The target was an ASCH domain-containing protein from an alga of the Chlorella clade, and the sequence used may be just one domain of it. The site was a patch of β-strands bordered by loops, including the N-terminal tail, and the binder was a helical miniprotein of 92 residues. Nothing here was measured in a laboratory: every structure was computed, and every effect was judged from how a predictive model rated the interface.

Target sequence: MEARAGGQAAAPPVRFALECKRQWAVRILSGEKSLECRRYPPPEELAGHKVWLLAAGGEEGVPSFGDSIPAGASGGELVGWVLFDGAVEWHTAEAFNADAAQHCVPPDSPYAFPASGGDTGPVYGWRVAASCRLPQPLPVPAMQRLVRSVYQAVS

Starting binder: MSRRRRRILRELVGEMEDLNEIFDEKMEEAETEEAKERLAELFLEYFFEVDDKTDRRDITLEEVREKIEEIREEMEREIEEVREEDRRRRRR

Backbone model:
Amino acid sequence: MEARAGGQAAAPPVRFALECKRQWAVRILSGEKSLECRRYPPPEELAGHKVWLLAAGGEEGVPSFGDSIPAGASGGELVGWVLFDGAVEWHTAEAFNADAAQHCVPPDSPYAFPASGGDTGPVYGWRVAASCRLPQPLPVPAMQRLVRSVYQAVS
Amino acid sequence: MSRRRRRILRELVGEMEDLNEIFDEKMEEAETEEAKERLAELFLEYFFEVDDKTDRRDITLEEVREKIEEIREEMEREIEEVREEDRRRRRR
């Protein structure tokens, strides 16, 4: 192994990223949150790949980014990566709330299981098999939306 | 996911958590801004090196441990160089 004199770190390729609200990204990377709740299942493209967490602010339920993210775009940063391994699927609020220790979503959150009389599920808990926090955040690279909040590298 | 791959991932995550703990500790110890900047660059570099050198589908646990040890040894040497320079550059 050769040490890099005075050099810039060579960032690894970022193939996939998931836009995630900062507070939830922090809990995933600390190991506190082991189920990431989404209204859609993990896209098949993510299987076996490190998925970088793009920590963003903004209003819940509103994407911070459009279909294309230019390199270094403001409003978000990469904070670590996650390896997802399948998902649990909840069809009732009771089942969802039984897993609260893993998903960390309080019942009054917009991310909680929908109330009766409206959209009734399912809700998907993407299982976090491994996660790793970066020592310091990195600017987002150029990326293109794959589906929903999932982005992929620009080829 | 296989049990073997899970063990490899646990080893990698454990090493990266150790690197993060060392980084936080060294950042608190650093006195000059030059040292803090160099440490940030160094730890990102080694974080990326671990990721790069172990990103192989067929890598074995033994290979992961060997590569981590090599990277760790180089990192420790470079950290000590930064600390020596920091001490020479103290603002007092």

At the outset, the binder's first helix lay along the target's Leu83, Asp85, Ala130, Cys132 and Arg133. Its second helix covered the target's stretch from Cys132 to Leu138 and reached Lys50 and the tail.

The first mutant was N20V+F23Y+D51E+I71M. In the binder, Asn20 had hydrogen-bonded to the backbone of the target's Arg133, Phe23 had rested on Pro135, Asp51 had formed a salt bridge with Lys50, and Ile71 had grazed Met1. Predicted binding was weaker, and no reliable pose emerged. A valine side chain cannot hydrogen-bond, which may have mattered, but the four replacements could not be separated.

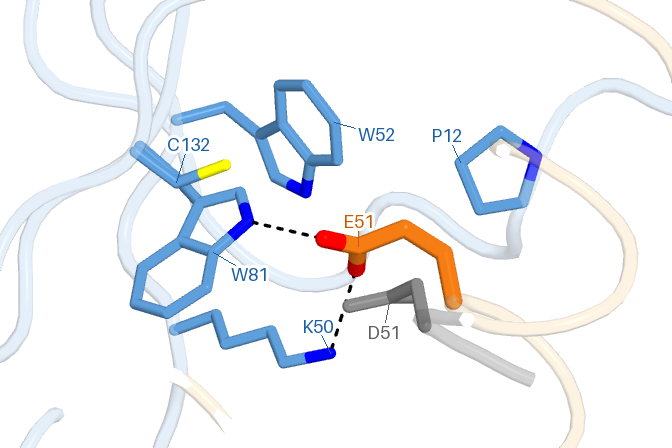
D51E near the target's Lys50, Trp52 and Trp81, with the old side chain in gray, the new one in orange and target residues in blue. The close-ups each come from a single predicted structure, whose polar contacts are dashed; the text goes by what most predictions agree on, which may be fewer bonds.

F47W changed a second-helix phenylalanine that had lain against the target's Cys132, Arg133, Leu134 and Pro135. The modelled interaction got stronger, and this mutant became the running best. Tryptophan kept those contacts, reached the target's Trp52 and hydrogen-bonded to the backbone of Arg133. The indole probably suited this spot because it offers both a broader nonpolar face and an NH that can donate to a backbone carbonyl.

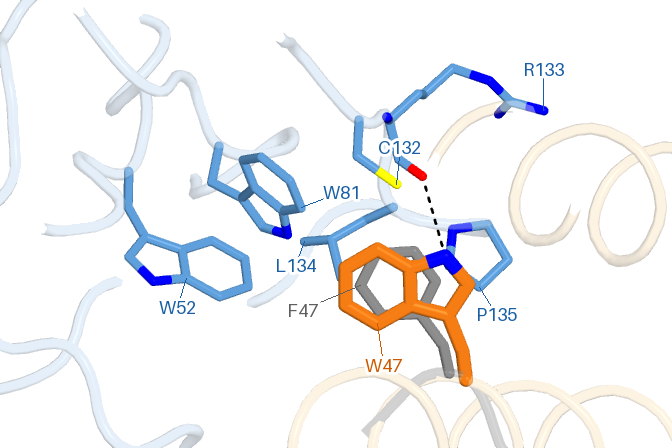
F47W among the target's Trp52, Trp81 and Cys132 through Pro135.

In R6H+F48L, the binder's Arg6 had been paired with the target's Asp85, and Phe48 had touched Pro12, Leu134 and Leu138. Predicted affinity was essentially unchanged, so the running best stood. The pose shifted: His6 lay against Leu83 and Asp85, Leu48 kept only Pro12, and the binder's Val13 met Trp81. The new packing may have offset what was lost.

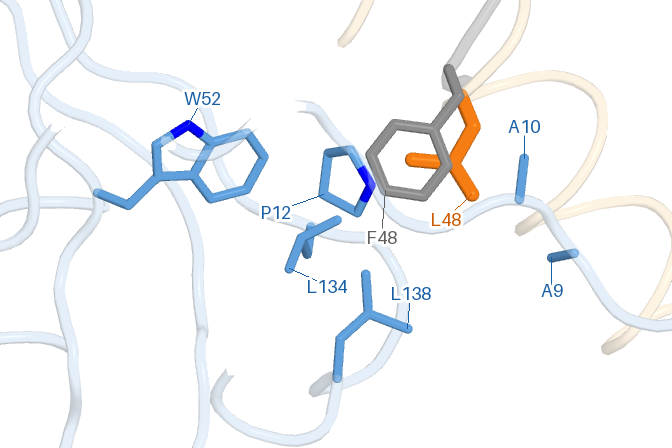
F48L beside the target's Pro12, Trp52, Leu134 and Leu138.

W47Y replaced the tryptophan that spanned the target's Trp52 and Cys132 through Pro135. It was predicted to impair binding, and the binder's placement became uncertain. Tyrosine is also aromatic and can donate a hydrogen bond, but its smaller ring and differently placed donor presumably could not reproduce the indole's fit.

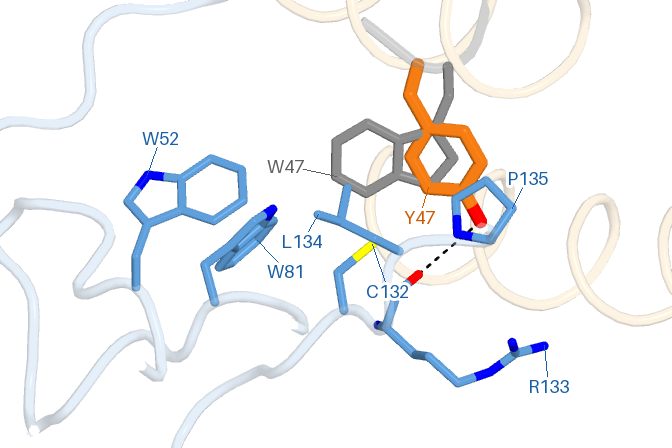
W47Y with the target's Trp52, Trp81 and Cys132 through Pro135.

L44A shortened a binder leucine that had sat on the target's Pro135 and Leu138. The modelled interaction got weaker, with no dependable pose. A methyl group was probably too short to cover these nonpolar loop residues.

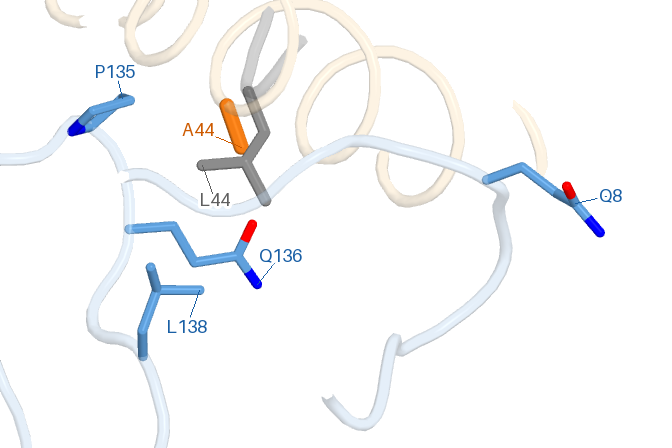
L44A near the target's Pro135, Gln136 and Leu138.

Next came R6N+D24N+A40I+D51R. The binder's Arg6 had paired with the target's Asp85, Asp24 and Ala40 had brushed Arg133 and Gln136 respectively, and Asp51 had held Lys50 while hydrogen-bonding to Trp81. Predicted binding was much weaker, and the model found no convincing arrangement. Two salt bridges were removed and a positive charge was placed by Lys50, a plausible cause that this combination could not establish.

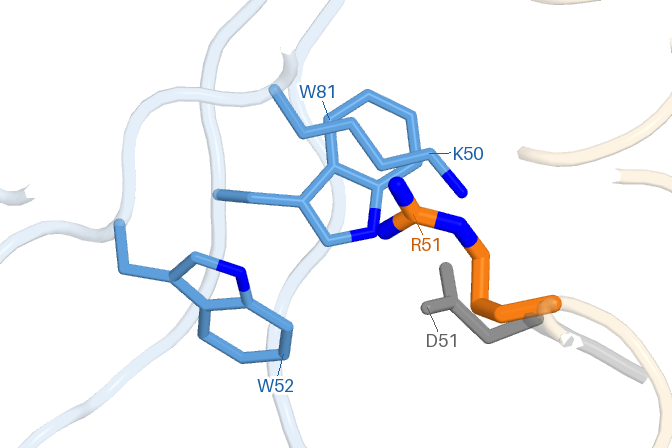
D51R, laid onto the earlier design's pose, with the target's Lys50, Trp52 and Trp81.

M16F+N20Q+A40L+E45Y altered the binder's Met16, which had leaned on the target's Cys132, Asn20, bonded to the Arg133 backbone, Ala40, at the edge of Gln136, and Glu45, against Arg4. Predicted affinity was far lower, and no pose could be trusted. Every side chain grew, so crowding was a reasonable suspect.

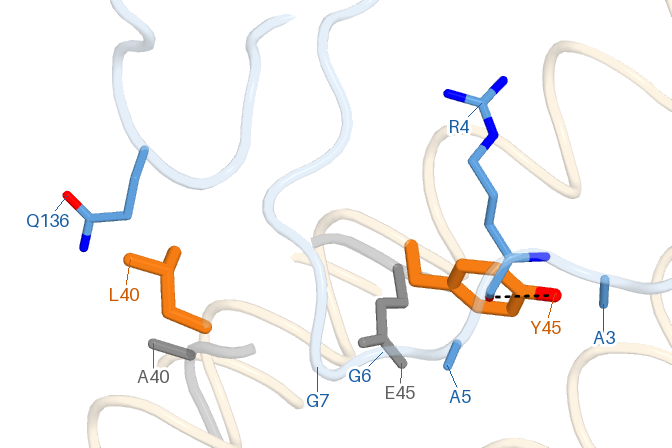
E45Y and A40L with the target's Ala3 through Gly7 and Gln136.

A40R+Y46W+F48D+E49D lay entirely in the second helix. Phe48 had packed against the target's Pro12, Leu134 and Leu138, Ala40 and Glu49 had only skimmed Gln136 and Arg4, and Tyr46 had no lasting partner. The set was predicted to weaken binding severely and left the docking unresolved. Leucine had been tolerated at position 48 alongside R6H, whereas a carboxylate would likely be costly in such nonpolar surroundings, though the other replacements may have contributed.

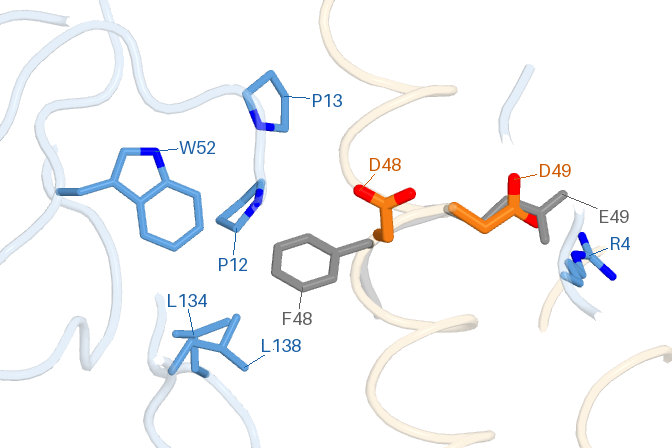
F48D and E49D, laid onto the earlier design's pose, near the target's Arg4, Pro12, Trp52, Leu134 and Leu138.

In N20D+L44F+E49D+D55E, the binder's Asn20 had bonded to the target's Arg133 backbone, Leu44 had covered Pro135 and Leu138, Glu49 had grazed Arg4, and Asp55 had paired with Lys50. The modelled interaction got much weaker, again without a credible pose. Aspartate lacks asparagine's amide donor, and phenylalanine may have fitted poorly in leucine's place, but neither was tested alone.

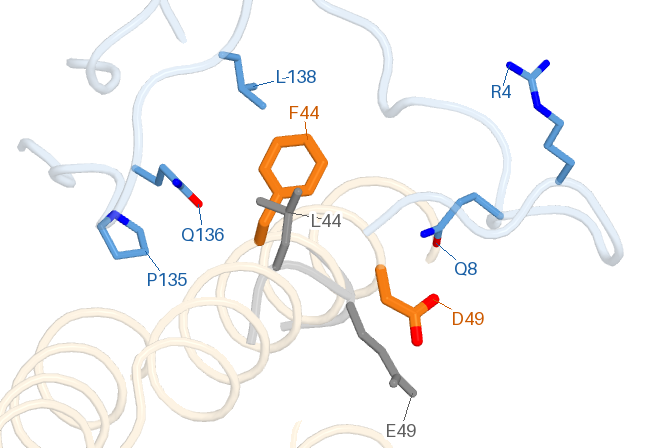
L44F and E49D with the target's Arg4, Pro135, Gln136 and Leu138.

W47L put an aliphatic side chain where tryptophan had contacted the target's Trp52 and bonded to the Arg133 backbone. Predicted affinity was sharply lower, and the binder had no well-defined position. Hydrophobicity alone was evidently not enough, since leucine offers neither the broad ring nor the donor.

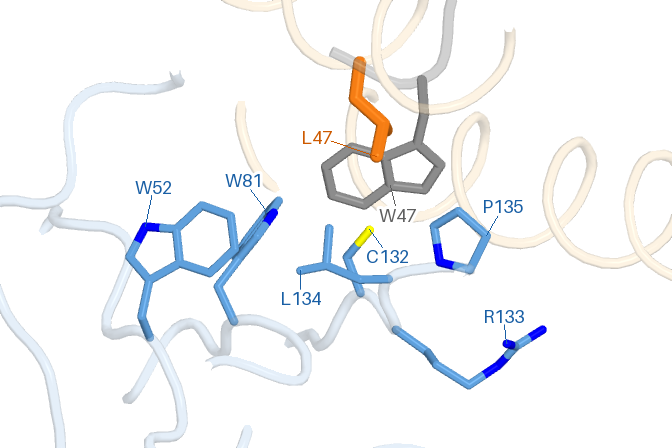
W47L among the target's Trp52, Trp81 and Cys132 through Pro135.

A40T+W47V changed that same tryptophan along with the binder's Ala40, which had lightly touched the target's Gln136. The pair was predicted to impair binding greatly and gave no reliable complex. Valine is smaller than leucine and less suited to a helix, so the result fitted the pattern at position 47, although threonine could have added to it.

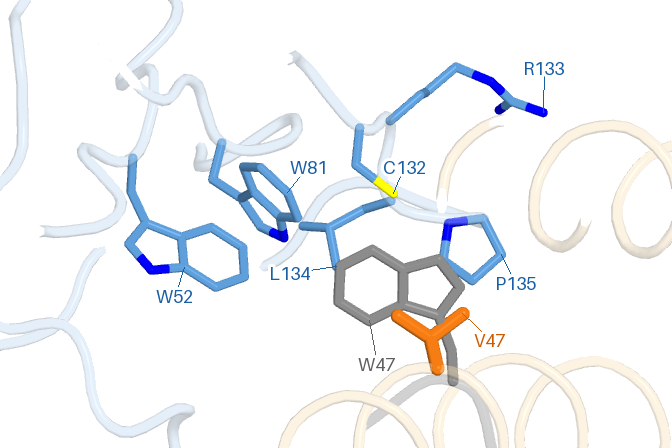
W47V, laid onto the earlier design's pose, with the target's Trp52, Trp81 and Cys132 through Pro135.

E11K+I22F replaced two first-helix residues that had made no steady contact with the target. Predicted binding was much stronger, and this mutant became the running best. Neither new side chain engaged the target either. Elsewhere, the backbone of the binder's Asn20 gained a hydrogen bond to Arg133, Ala40 settled against Gln136, and Thr54 bonded to Lys50. The effect was presumably indirect, perhaps through the way the helices packed, and could not be assigned to either replacement.

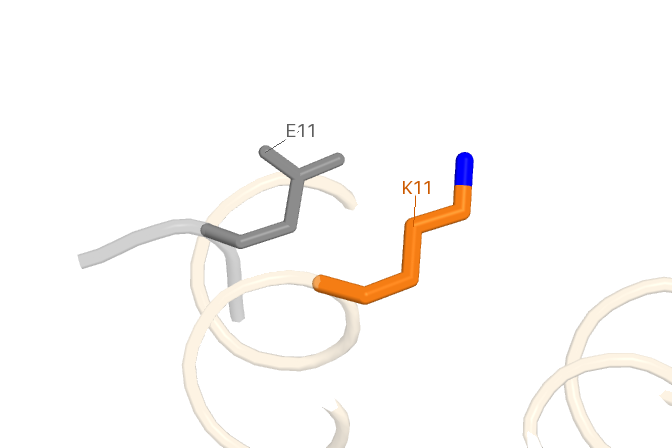
E11K, with no target residue close enough to be drawn.

M16F+D24S+W47F+E49Q followed. The binder's Met16 had touched the target's Cys132, Asp24 had by now a salt bridge with Arg133, Trp47 had extended its packing to Trp81, and Glu49 had brushed Ala5. The modelled interaction got far weaker. Phe16 still met Cys132, but Ser24 scarcely reached Arg133, and Phe47 kept only Cys132, Leu134 and Pro135. The bond from the Asn20 backbone also disappeared. Given the earlier effect of F47W, reversing it probably accounted for part of the drop.

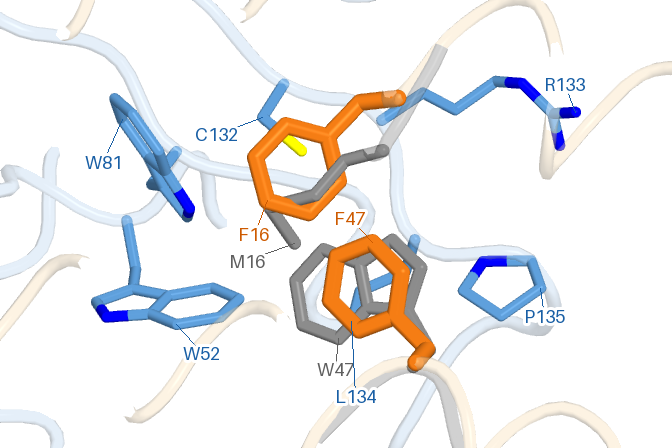
W47F and M16F with the target's Trp52, Trp81 and Cys132 through Pro135.

In M16D+F43Y, the binder's Met16 had rested on the target's Cys132 and Phe43 on Pro135. Predicted affinity was much lower, with no trustworthy pose. Both replacements added polarity at nonpolar contacts, and the charged aspartate was the likelier problem on chemical grounds.

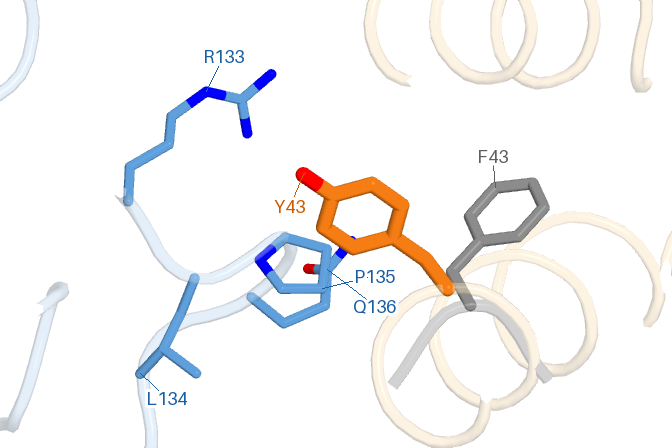
F43Y, laid onto the earlier design's pose, beside the target's Arg133 through Gln136.

D24Q+R38T changed the binder's Asp24, salt-bridged to the target's Arg133, and Arg38, which by then had no steady partner. It was predicted to weaken binding. The pose moved, with Gln24 just reaching Pro135 and Thr38 grazing Met1. The binder's Asn20 traded its packing on Arg133 for Pro135, and Leu9 left Leu83. Losing the charge pair may have let the first helix slip.

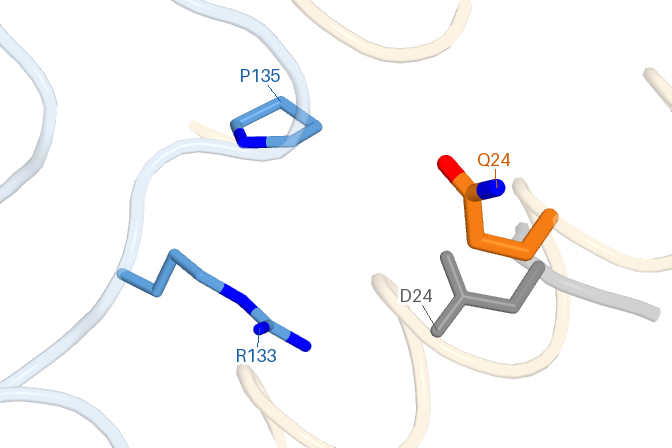
D24Q with the target's Arg133 and Pro135.

L12K+L42I+I68A+R77E involved four binder residues, spread over all three helices, that had not consistently touched the target. It was predicted to improve binding and became the running best. Only Lys12 reached the target, lying against Trp81 but also near the like-charged Lys50. The binder's Asn20 picked up Pro135 and Phe23 picked up Gln136, while the contacts gained with E11K+I22F were lost. Lysine's methylene chain can pack well on an indole, but this mixed exchange did not clearly explain the gain.

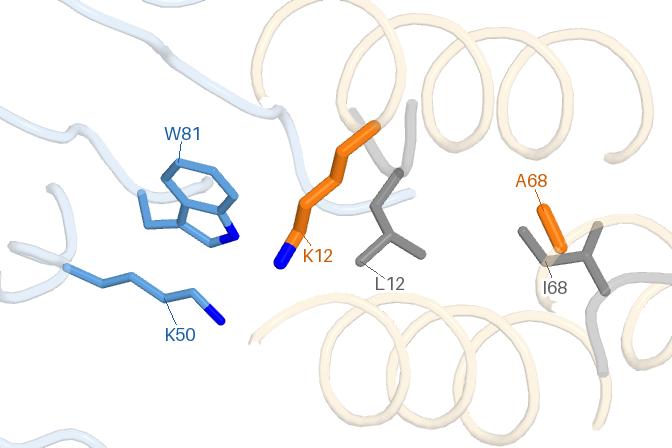
L12K and I68A, with the target's Lys50 and Trp81.

E49D+E74L replaced the binder's Glu49, then without a steady partner, and Glu74, which had grazed the target's Met1. Predicted binding was far weaker. Neither new residue held a contact. The binder's Arg10 bonded to the Ala129 backbone and Val13 met Trp81 and Cys132, but Lys12 left Trp81, and Trp47 lost its hydrogen bond to Arg133. That loss may have mattered, though the contacts did not show how the replacements caused it.

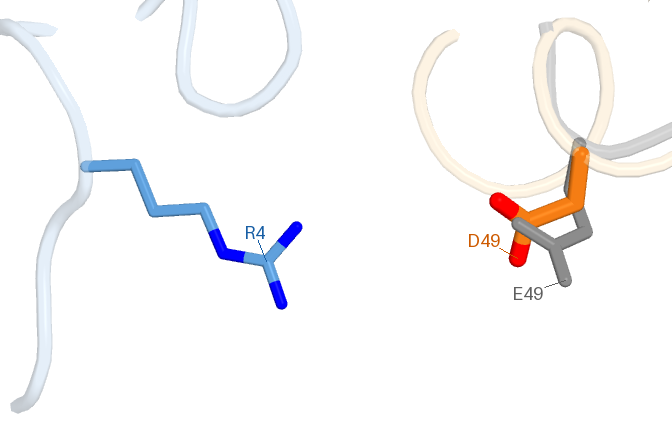
E49D near the target's Arg4.

The best design overall therefore carried F47W, E11K+I22F and L12K+L42I+I68A+R77E. Its interface was confidently modelled, and its predicted binding was much stronger than that of the starting binder.

Final binder: MSRRRRRILRKKVGEMEDLNEFFDEKMEEAETEEAKERLAEIFLEYWFEVDDKTDRRDITLEEVREKAEEIREEMEEEIEEVREEDRRRRRR

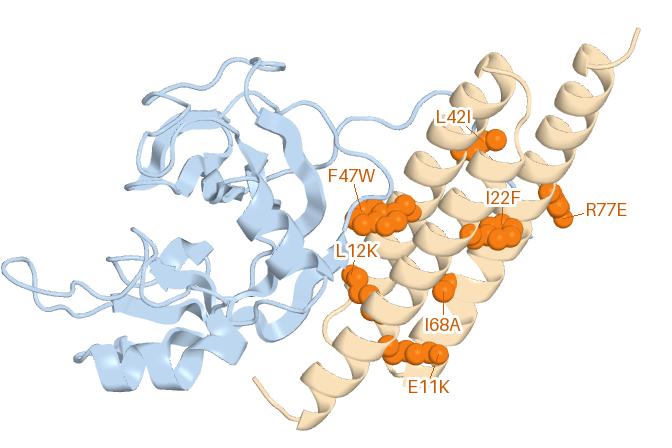
The final complex, with the target in pale blue, the binder in pale orange and the side chains that differ from the start as orange spheres.

Above all, the predictions favored tryptophan at binder position 47, covering the target's Trp52 and Cys132 through Pro135 and hydrogen-bonding to the Arg133 backbone. Phenylalanine, tyrosine and leucine each did less well there. They also favored leucine over alanine at 44, against Pro135 and Leu138. The remaining preferences rested on combined replacements and were less certain: nonpolar side chains at 16, 23 and 48, asparagine at 20 for the Arg133 backbone, and aspartates at 51 and 55 facing Lys50. An acid at 24 may have helped too, although its salt bridge with Arg133 came and went, while the one from Arg6 to Asp85 appeared replaceable.

The changes to avoid were shrinking 44 or 47 and, more tentatively, putting a charge at 16 or 48 or reversing the charge at 51. Positions away from the interface deserved attention as well, since replacements there accompanied large predicted changes in both directions.